The site on this target, a Toprim domain-containing protein from Pseudomonadota, poses a mixed chemical problem. A binder has to cover nonpolar side chains on helices and strands while also satisfying the charges and backbone groups of the neighboring loops. The binder here is an antibody Fv. All structures and binding effects are computed from a model of the interface, and none is measured.

Target sequence: MVAKVTDARTASSLTLQITELSPTGEKLRRRLLAGYPKRGGVIRLWPDDAVTQGLAIGEGIETSLSVAHIFQPAWAAVDAGNLAALPVLPGIEALVIFADNDPAGINAARASARRWRDAERNVRIVAPRRHNDFNDVITEERTDAAA

Starting design: VH: QVQLVQSGAEVKKPGSSVKVSCKASGGTFSSFVISWVRQAPGQGLEWMGWILVVFDLENYAQKFQGRVIITADESSNTAYMELNSLKSEDTAVYYCAKLNILLTRKGGPEYTLYLDIWGQGTMVTVSS VL: DIVLTQTPLSLPVSLGDQASISCRSSQSVVYGLIANDPHWYLQKPGQSPKLLIYKTSKRYSGVPDRFSGSGSGTDFTLKISRVEAEDLGVYFCSQIGMNIRTTFGAGTKLELK

This is the structural model for those sequences.
Amino acid sequence: MVAKVTDARTASSLTLQITELSPTGEKLRRRLLAGYPKRGGVIRLWPDDAVTQGLAIGEGIETSLSVAHIFQPAWAAVDAGNLAALPVLPGIEALVIFADNDPAGINAARASARRWRDAERNVRIVAPRRHNDFNDVITEERTDAAA
Amino acid sequence: QVQLVQSGAEVKKPGSSVKVSCKASGGTFSSFVISWVRQAPGQGLEWMGWILVVFDLENYAQKFQGRVIITADESSNTAYMELNSLKSEDTAVYYCAKLNILLTRKGGPEYTLYLDIWGQGTMVTVSS
Amino acid sequence: DIVLTQTPLSLPVSLGDQASISCRSSQSVVYGLIANDPHWYLQKPGQSPKLLIYKTSKRYSGVPDRFSGSGSGTDFTLKISRVEAEDLGVYFCSQIGMNIRTTFGAGTKLELK
């Protein structure tokens, strides 16, 4: 899986994030394209014109993808460093941060939330126990009778 | 199957607060989304907010923002709704209800969201 | 937010009549993969609402086949082929969309003439 990393303010291309997957879709490795800086970047799972008043942002792409179908629009911050540095964006009044549940993720989410709250925006921090915890909330209708 | 049982009726004075409980049995409470809906006497249904238990993540209708607090306690399988600064117009039956998020895959993924299980309701009367 | 407009607000019937209740949505499109299909609830006197129809036309478990739902776009209908005494009460349409934002129609009271 390859994701384009773009500047959070301008949408200018910065780098690529490469996630190597097993044949069953499990994450094996995550890396960035060498020689291209990630600073100030996000992964726009939804384009700018879908972002009006609210935004969900995950620390990593896997966390963001797990919730993006219900909580929209959604972006990913690449990592804790870019999450902590997420600038206050014009026009976004409500932000939900899905942080990794570790000290680095929590501290990054708190740093970003403080900046956004100081700009009088509504911010919520969520630290899921696993990046796919939301799958347990969804009921799947059986689509094949061979079960 | 899943059942939601709410706390008993309450009589409150203006300016006070009420906290209604909603105890779940059956299913896996951590996977629940619990919504709160009220109904004033002779009136329709009014959505107040929800909590997604696994994330400890709540959201409120704009009308109630700043006055309502929705929480969940996984150890007791109980969700709570607290309404502050009560006024006479807050006199209503307060319901909790469980959301179902149904995924179907015929012709691609599609999500359908509805409230399938409701509590019995809690009458809150605000009078001087 | 989506507005759901129910008509009529009151529907007097005799037992055995066919009844029809409309729900109109202010918007036909929900962004992403969430269906904008409304759901129907019956609230009998003194009771909590009960789900009857989800996803426009699917009967919930235990709901008699005299209840049917139809519609598309912004216009949706609940029909009762032969009204029974146990069907009396208030019918609500509802829609839940992106970010779990929830809307109810004002309700239609089904009552005896």

Numbering is sequential along each chain. Binder residues are marked heavy or light, and all others belong to the target. Each candidate is built on and compared with the reference, the best design so far, which begins as the starting design.

The first candidate is heavy L102->Y, in CDR-H3, where the leucine lies against target T139 and E141. Its predicted association with the target is on par with the reference, and it is not kept. Tyrosine touches the same two residues, while the salt bridge from light K58 to E141 disappears. The position seems to have room for a ring but no particular use for one.

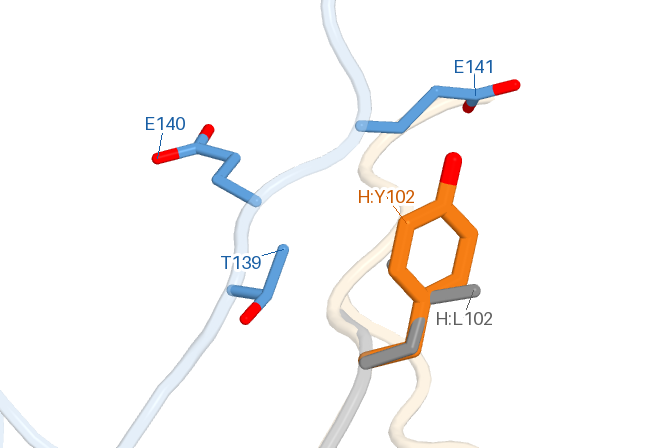
Heavy L102->Y beside target T139, E140 and E141, with the old side chain gray, the new one orange and target residues blue. Throughout, dashed lines are the polar contacts of just the one model drawn; the text counts only contacts that most of the models share.

Next is heavy N100->Q + light L33->G. The asparagine, in CDR-H3, hydrogen-bonds to target T139, and the CDR-L1 leucine rests on H69. The computed binding call is unchanged, so the reference stays. Glutamine keeps the hydrogen bond, while glycine only grazes H69 and Q72. A few nonpolar contacts lapse elsewhere and light K55 gains a salt bridge to E141, so losses and gains may offset each other.

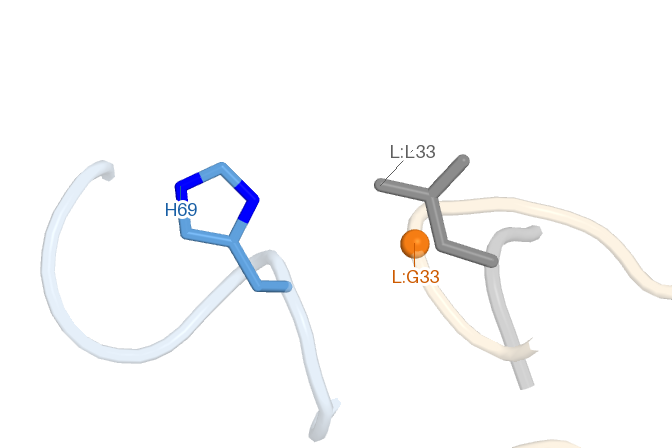
Light L33->G near target H69.

Heavy V54->P + heavy L113->F alters a CDR-H2 valine that touches target D133 and a CDR-H3 leucine that barely reaches I70. Predicted affinity declines steeply, and the pair is dropped. Proline makes a backbone hydrogen bond with R129 and contacts V137, and phenylalanine meets H69, but heavy L57 loses V96 and heavy Y111 loses I70. A stiffer backbone or a bulkier side chain could each unsettle the fit, and this pair cannot distinguish them.

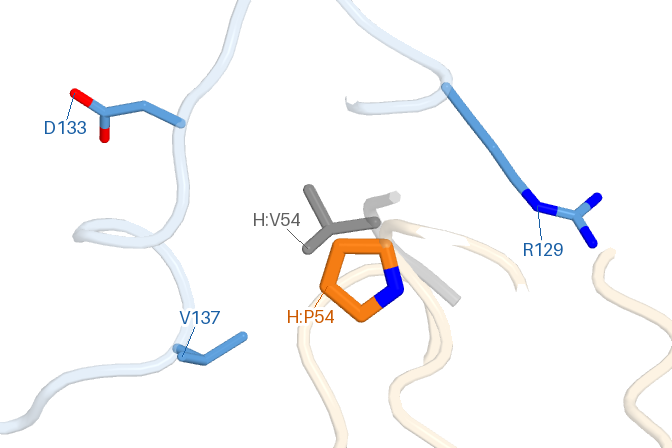
Heavy V54->P among target R129, D133 and V137.

Heavy I101->V + heavy L103->I changes two CDR-H3 residues whose backbones hydrogen-bond to the target, I101 with T139 and L103 with T139 and E141. Their side chains cover I70 and I138/E140, respectively. Modelled association is strongly disfavored, and the reference stands. With no reliable pose, new contacts cannot be read. Shortening one side chain or moving the branch point of the other may disturb the fit that supports this backbone pairing.

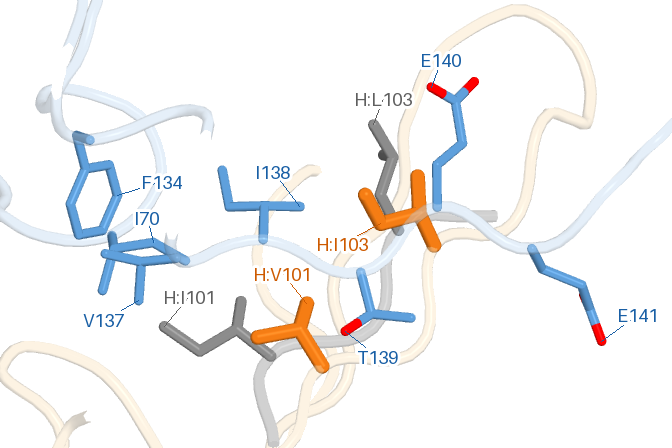
Heavy I101->V + heavy L103->I laid onto the earlier pose, near target I70 and I138 through E141.

Heavy N100->Q + light N99->G combines the substitution at the T139 contact with one in CDR-L3, where the asparagine hydrogen-bonds to the backbones of target I70 and Q72. The predicted call is weakened binding, and neither is kept. Glutamine again holds T139, but glycine loses both bonds, and light I100 leaves F71. Since heavy Q100 was tolerated in an earlier pair, suspicion falls on the loss of light N99, though it is not isolated here.

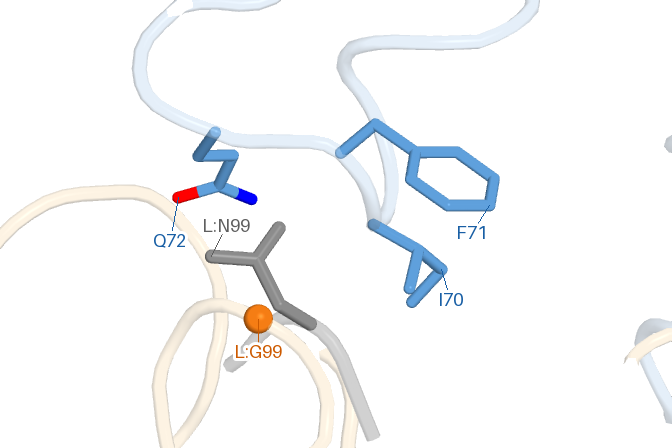
Light N99->G beside target I70, F71 and Q72.

In heavy L57->D + light G32->W, the CDR-H2 leucine starts out against target V96, R124 and V126, and the CDR-L1 glycine just brushes W46 and Q72. Computed affinity falls far below the reference, which is retained. No dependable pose emerges. Aspartate might seem a partner for R124, but it would also put a charge against two valines, a likely penalty. The tryptophan's share cannot be separated.

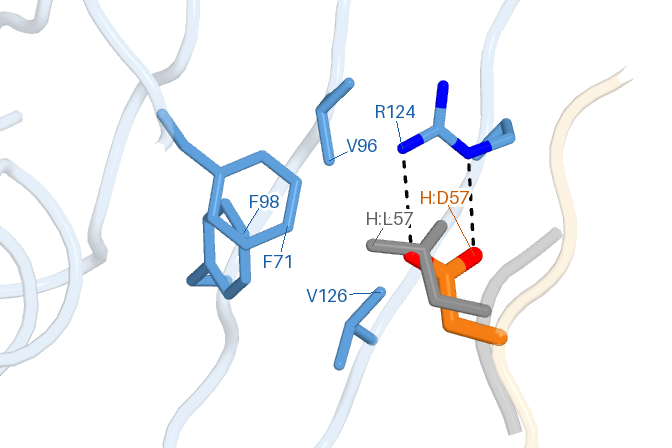
Heavy L57->D among target F71, V96, F98, R124 and V126.

Heavy L113->F now appears alone, replacing the leucine that has only marginal contact with target I70. Association is predicted to be strongly disfavored, and the substitution is discarded. The ring hardly touches H69, while in CDR-H2 heavy L52, F55 and L57 lose F134, V67 and V96, respectively. The extra bulk may shift how the loops sit on the target. It could account for the earlier decline with heavy V54->P, leaving the proline's own effect unknown.

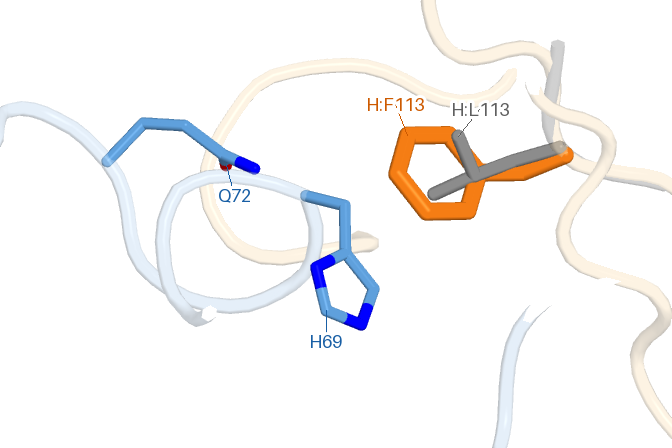
Heavy L113->F near target H69 and Q72, with the old binder laid onto the new pose.

Heavy L102->Q + light I34->Y replaces the leucine on target T139 and E141 and a CDR-L1 isoleucine on I70. The modelled call is much weaker binding, so neither carries forward. Glutamine retains only E141. Tyrosine hydrogen-bonds to the backbones of A68 and H69 and lies against H69 and Q72, but it leaves I70, as does heavy Y111. The new polar bonds may be poor compensation for uncovering that nonpolar side chain, although either substitution could contribute.

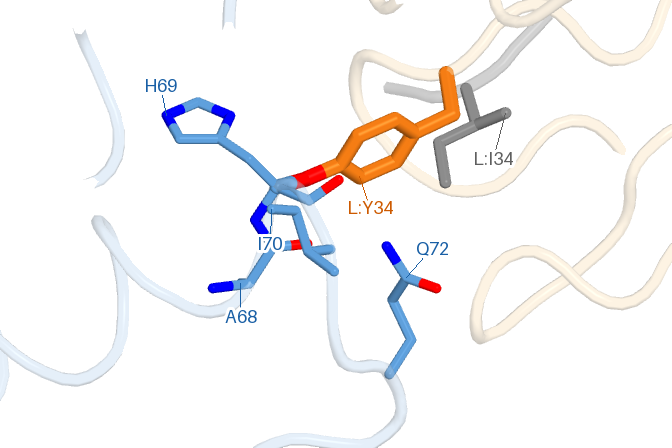
Light I34->Y near target A68, H69, I70 and Q72, with the old binder laid onto the new pose.

Light I34->L exchanges the same isoleucine on target I70 for its isomer. Predicted affinity drops sharply, and isoleucine stays. The model finds no trustworthy pose, so contacts offer no explanation. Because size and hydrophobicity are essentially preserved, the position probably depends on isoleucine's beta-branched shape, which tyrosine also lacks.

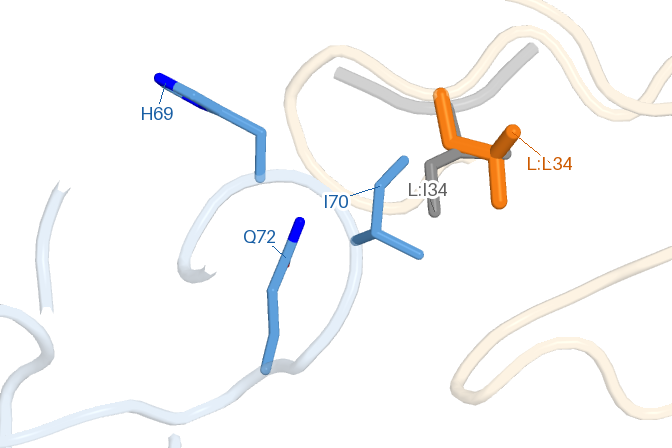
Light I34->L laid onto the earlier pose, beside target H69, I70 and Q72.

Heavy N100->T shortens the side chain that hydrogen-bonds to target T139. Computed association is level with the reference, which remains in place. Threonine scarcely reaches T139, and the light K58 salt bridge to E141 is lost again. Neither interaction appears essential.

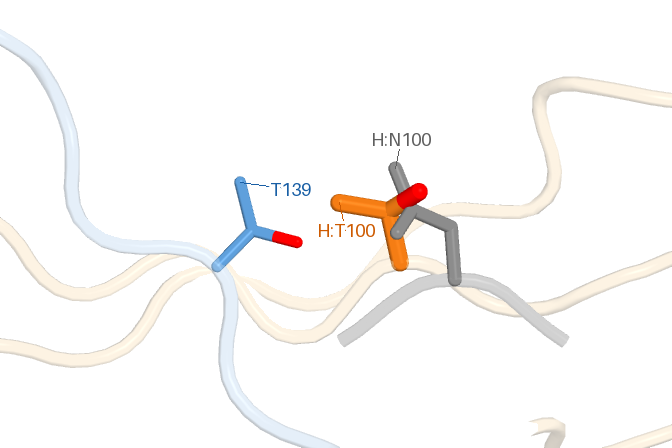
Heavy N100->T beside target T139.

Light M98->G removes a CDR-L3 side chain that rests on target Q72. The predicted binding call is improved, and this candidate becomes the reference. Glycine makes only slight contact with I70, and light Y31 loses W46 and A50, but heavy I101 gains I138 and heavy R105 adds packing against E140. Removing bulk or freeing the backbone next to light N99 may let the binder settle more comfortably.

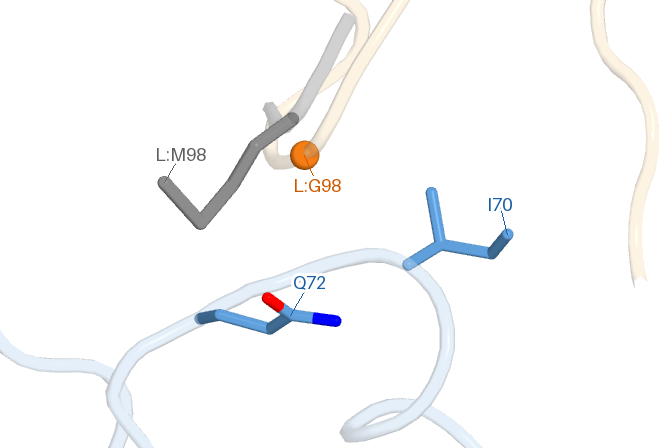
Light M98->G near target I70 and Q72.

On that background comes light G98->H + light N99->G, changing the glycine near target I70 and the asparagine bonded to the I70 and Q72 backbones. Modelled affinity declines heavily, and the pair is set aside. Histidine contacts Q72 and hydrogen-bonds to its backbone, while the new glycine has no lasting target contact. The histidine's bond may be an inadequate replacement for the asparagine's two, and restoring bulk at light 98 may add to the cost.

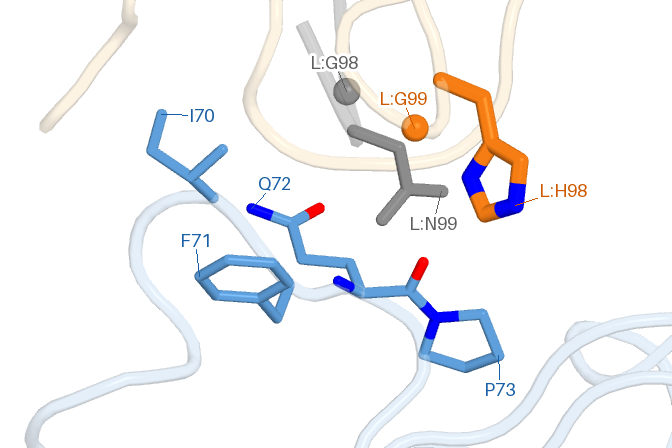
Light G98->H + light N99->G beside target I70, F71, Q72 and P73.

Light G32->Y + light L33->Y puts two rings into CDR-L1, where the glycine skims target Q72 and the leucine touches H69. Predicted association is favored over the reference, and both substitutions carry forward. Both tyrosines lie against W46, with light Y32 adding a backbone hydrogen bond to Q72 and light Y33 keeping H69. Heavy P109 and Y111 also gain interactions with H69. Broad rings plausibly suit the flat tryptophan and histidine side chains, though the credit belongs to the pair.

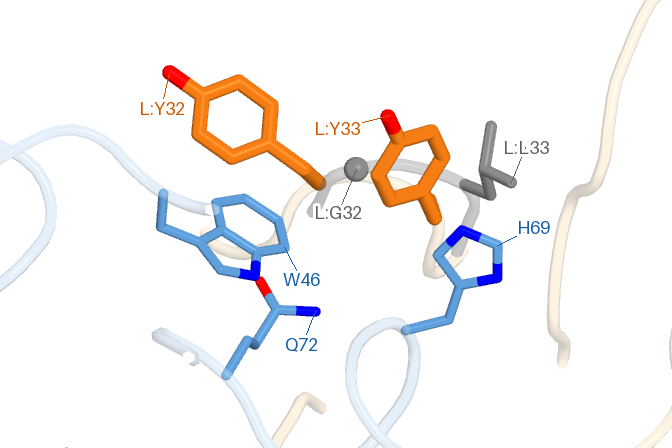
Light G32->Y + light L33->Y against target W46, H69 and Q72.

Heavy L57->I + light Y54->F changes the leucine that now spans target F71, R124 and V126, along with a framework tyrosine that has no persistent target contact. The computed call is weakened binding, so the reference holds. Isoleucine keeps only V126, and phenylalanine remains away from the target. Branching closer to the backbone probably costs reach, though an indirect effect of the lost tyrosine hydroxyl is possible.

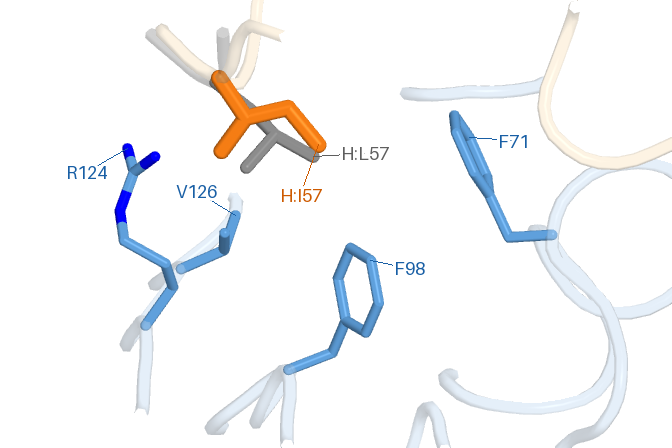
Heavy L57->I among target F71, F98, R124 and V126.

Light N99->Q adds one methylene to the asparagine that bonds to the target backbone at I70 and Q72. Predicted affinity shows a large decline, and asparagine is retained. Glutamine directs its bonds entirely to Q72, abandoning I70, while heavy L52 and F55 lose F134 and V67. The longer amide seems to shift the register of the interaction. Together with the glycine candidates, this suggests that bridging both target residues matters.

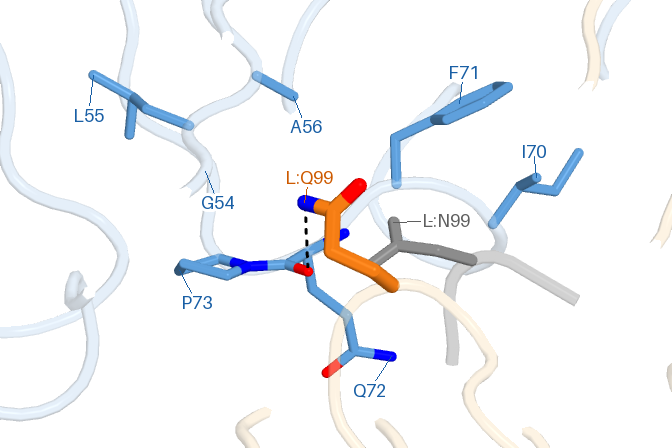
Light N99->Q beside target I70, F71, Q72 and P73.

Heavy F55->N replaces a CDR-H2 ring nestled among target V67, F98, V126, P128 and F134. Modelled association is strongly disfavored, and the reference is kept. No pose can be assigned with confidence. A small polar amide would probably leave this hydrophobic pocket underfilled and pay for shedding water.

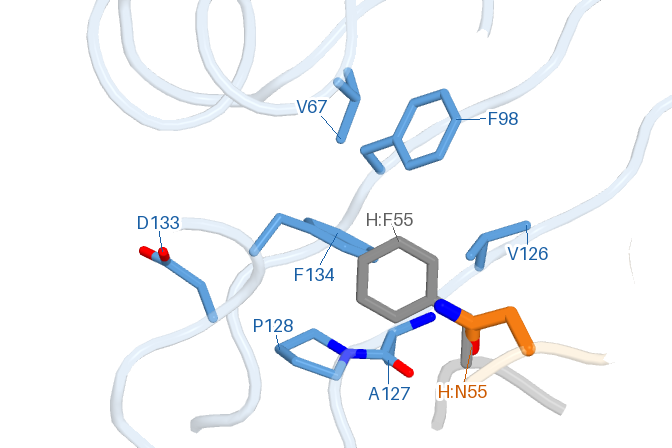
Heavy F55->N among target V67, F98, V126, P128 and F134.

The best design overall carries light G32->Y + light L33->Y + light M98->G. It is predicted to bind better than the start, with moderate confidence in the modelled interface.

Final design: VH: QVQLVQSGAEVKKPGSSVKVSCKASGGTFSSFVISWVRQAPGQGLEWMGWILVVFDLENYAQKFQGRVIITADESSNTAYMELNSLKSEDTAVYYCAKLNILLTRKGGPEYTLYLDIWGQGTMVTVSS VL: DIVLTQTPLSLPVSLGDQASISCRSSQSVVYYYIANDPHWYLQKPGQSPKLLIYKTSKRYSGVPDRFSGSGSGTDFTLKISRVEAEDLGVYFCSQIGGNIRTTFGAGTKLELK

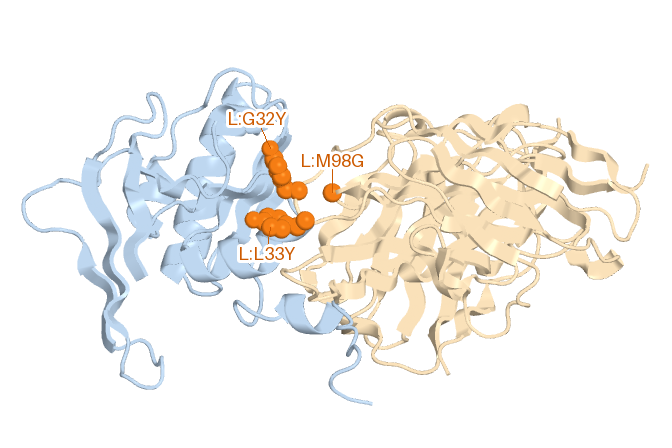
The whole final complex, with the target pale blue, the binder pale orange and side chains that differ from the start as orange spheres.

Against this target, the predictions favor nonpolar side chains of closely matched shape, supported by hydrogen bonds to the target backbone. They favor phenylalanine at heavy 55 for the pocket around F98 and F134, and isoleucine at light 34 against I70. Paired substitutions suggest, less firmly, keeping leucine at heavy 57 over V126, and heavy I101 and L103 along the I138 to E141 loop. Light 99 is best served by asparagine bridging the I70 and Q72 backbones, with glycine beside it at light 98. Tyrosines at light 32 and 33 together cover W46 and H69. Heavy 100 and 102 allow some variation.

The predictions weigh against a small polar residue in the hydrophobic pocket, a phenylalanine at heavy 113, and shortening or lengthening light N99. They also discourage seemingly mild swaps between leucine and isoleucine at packed positions, and new hydrogen bonds that come at the expense of contact with target I70.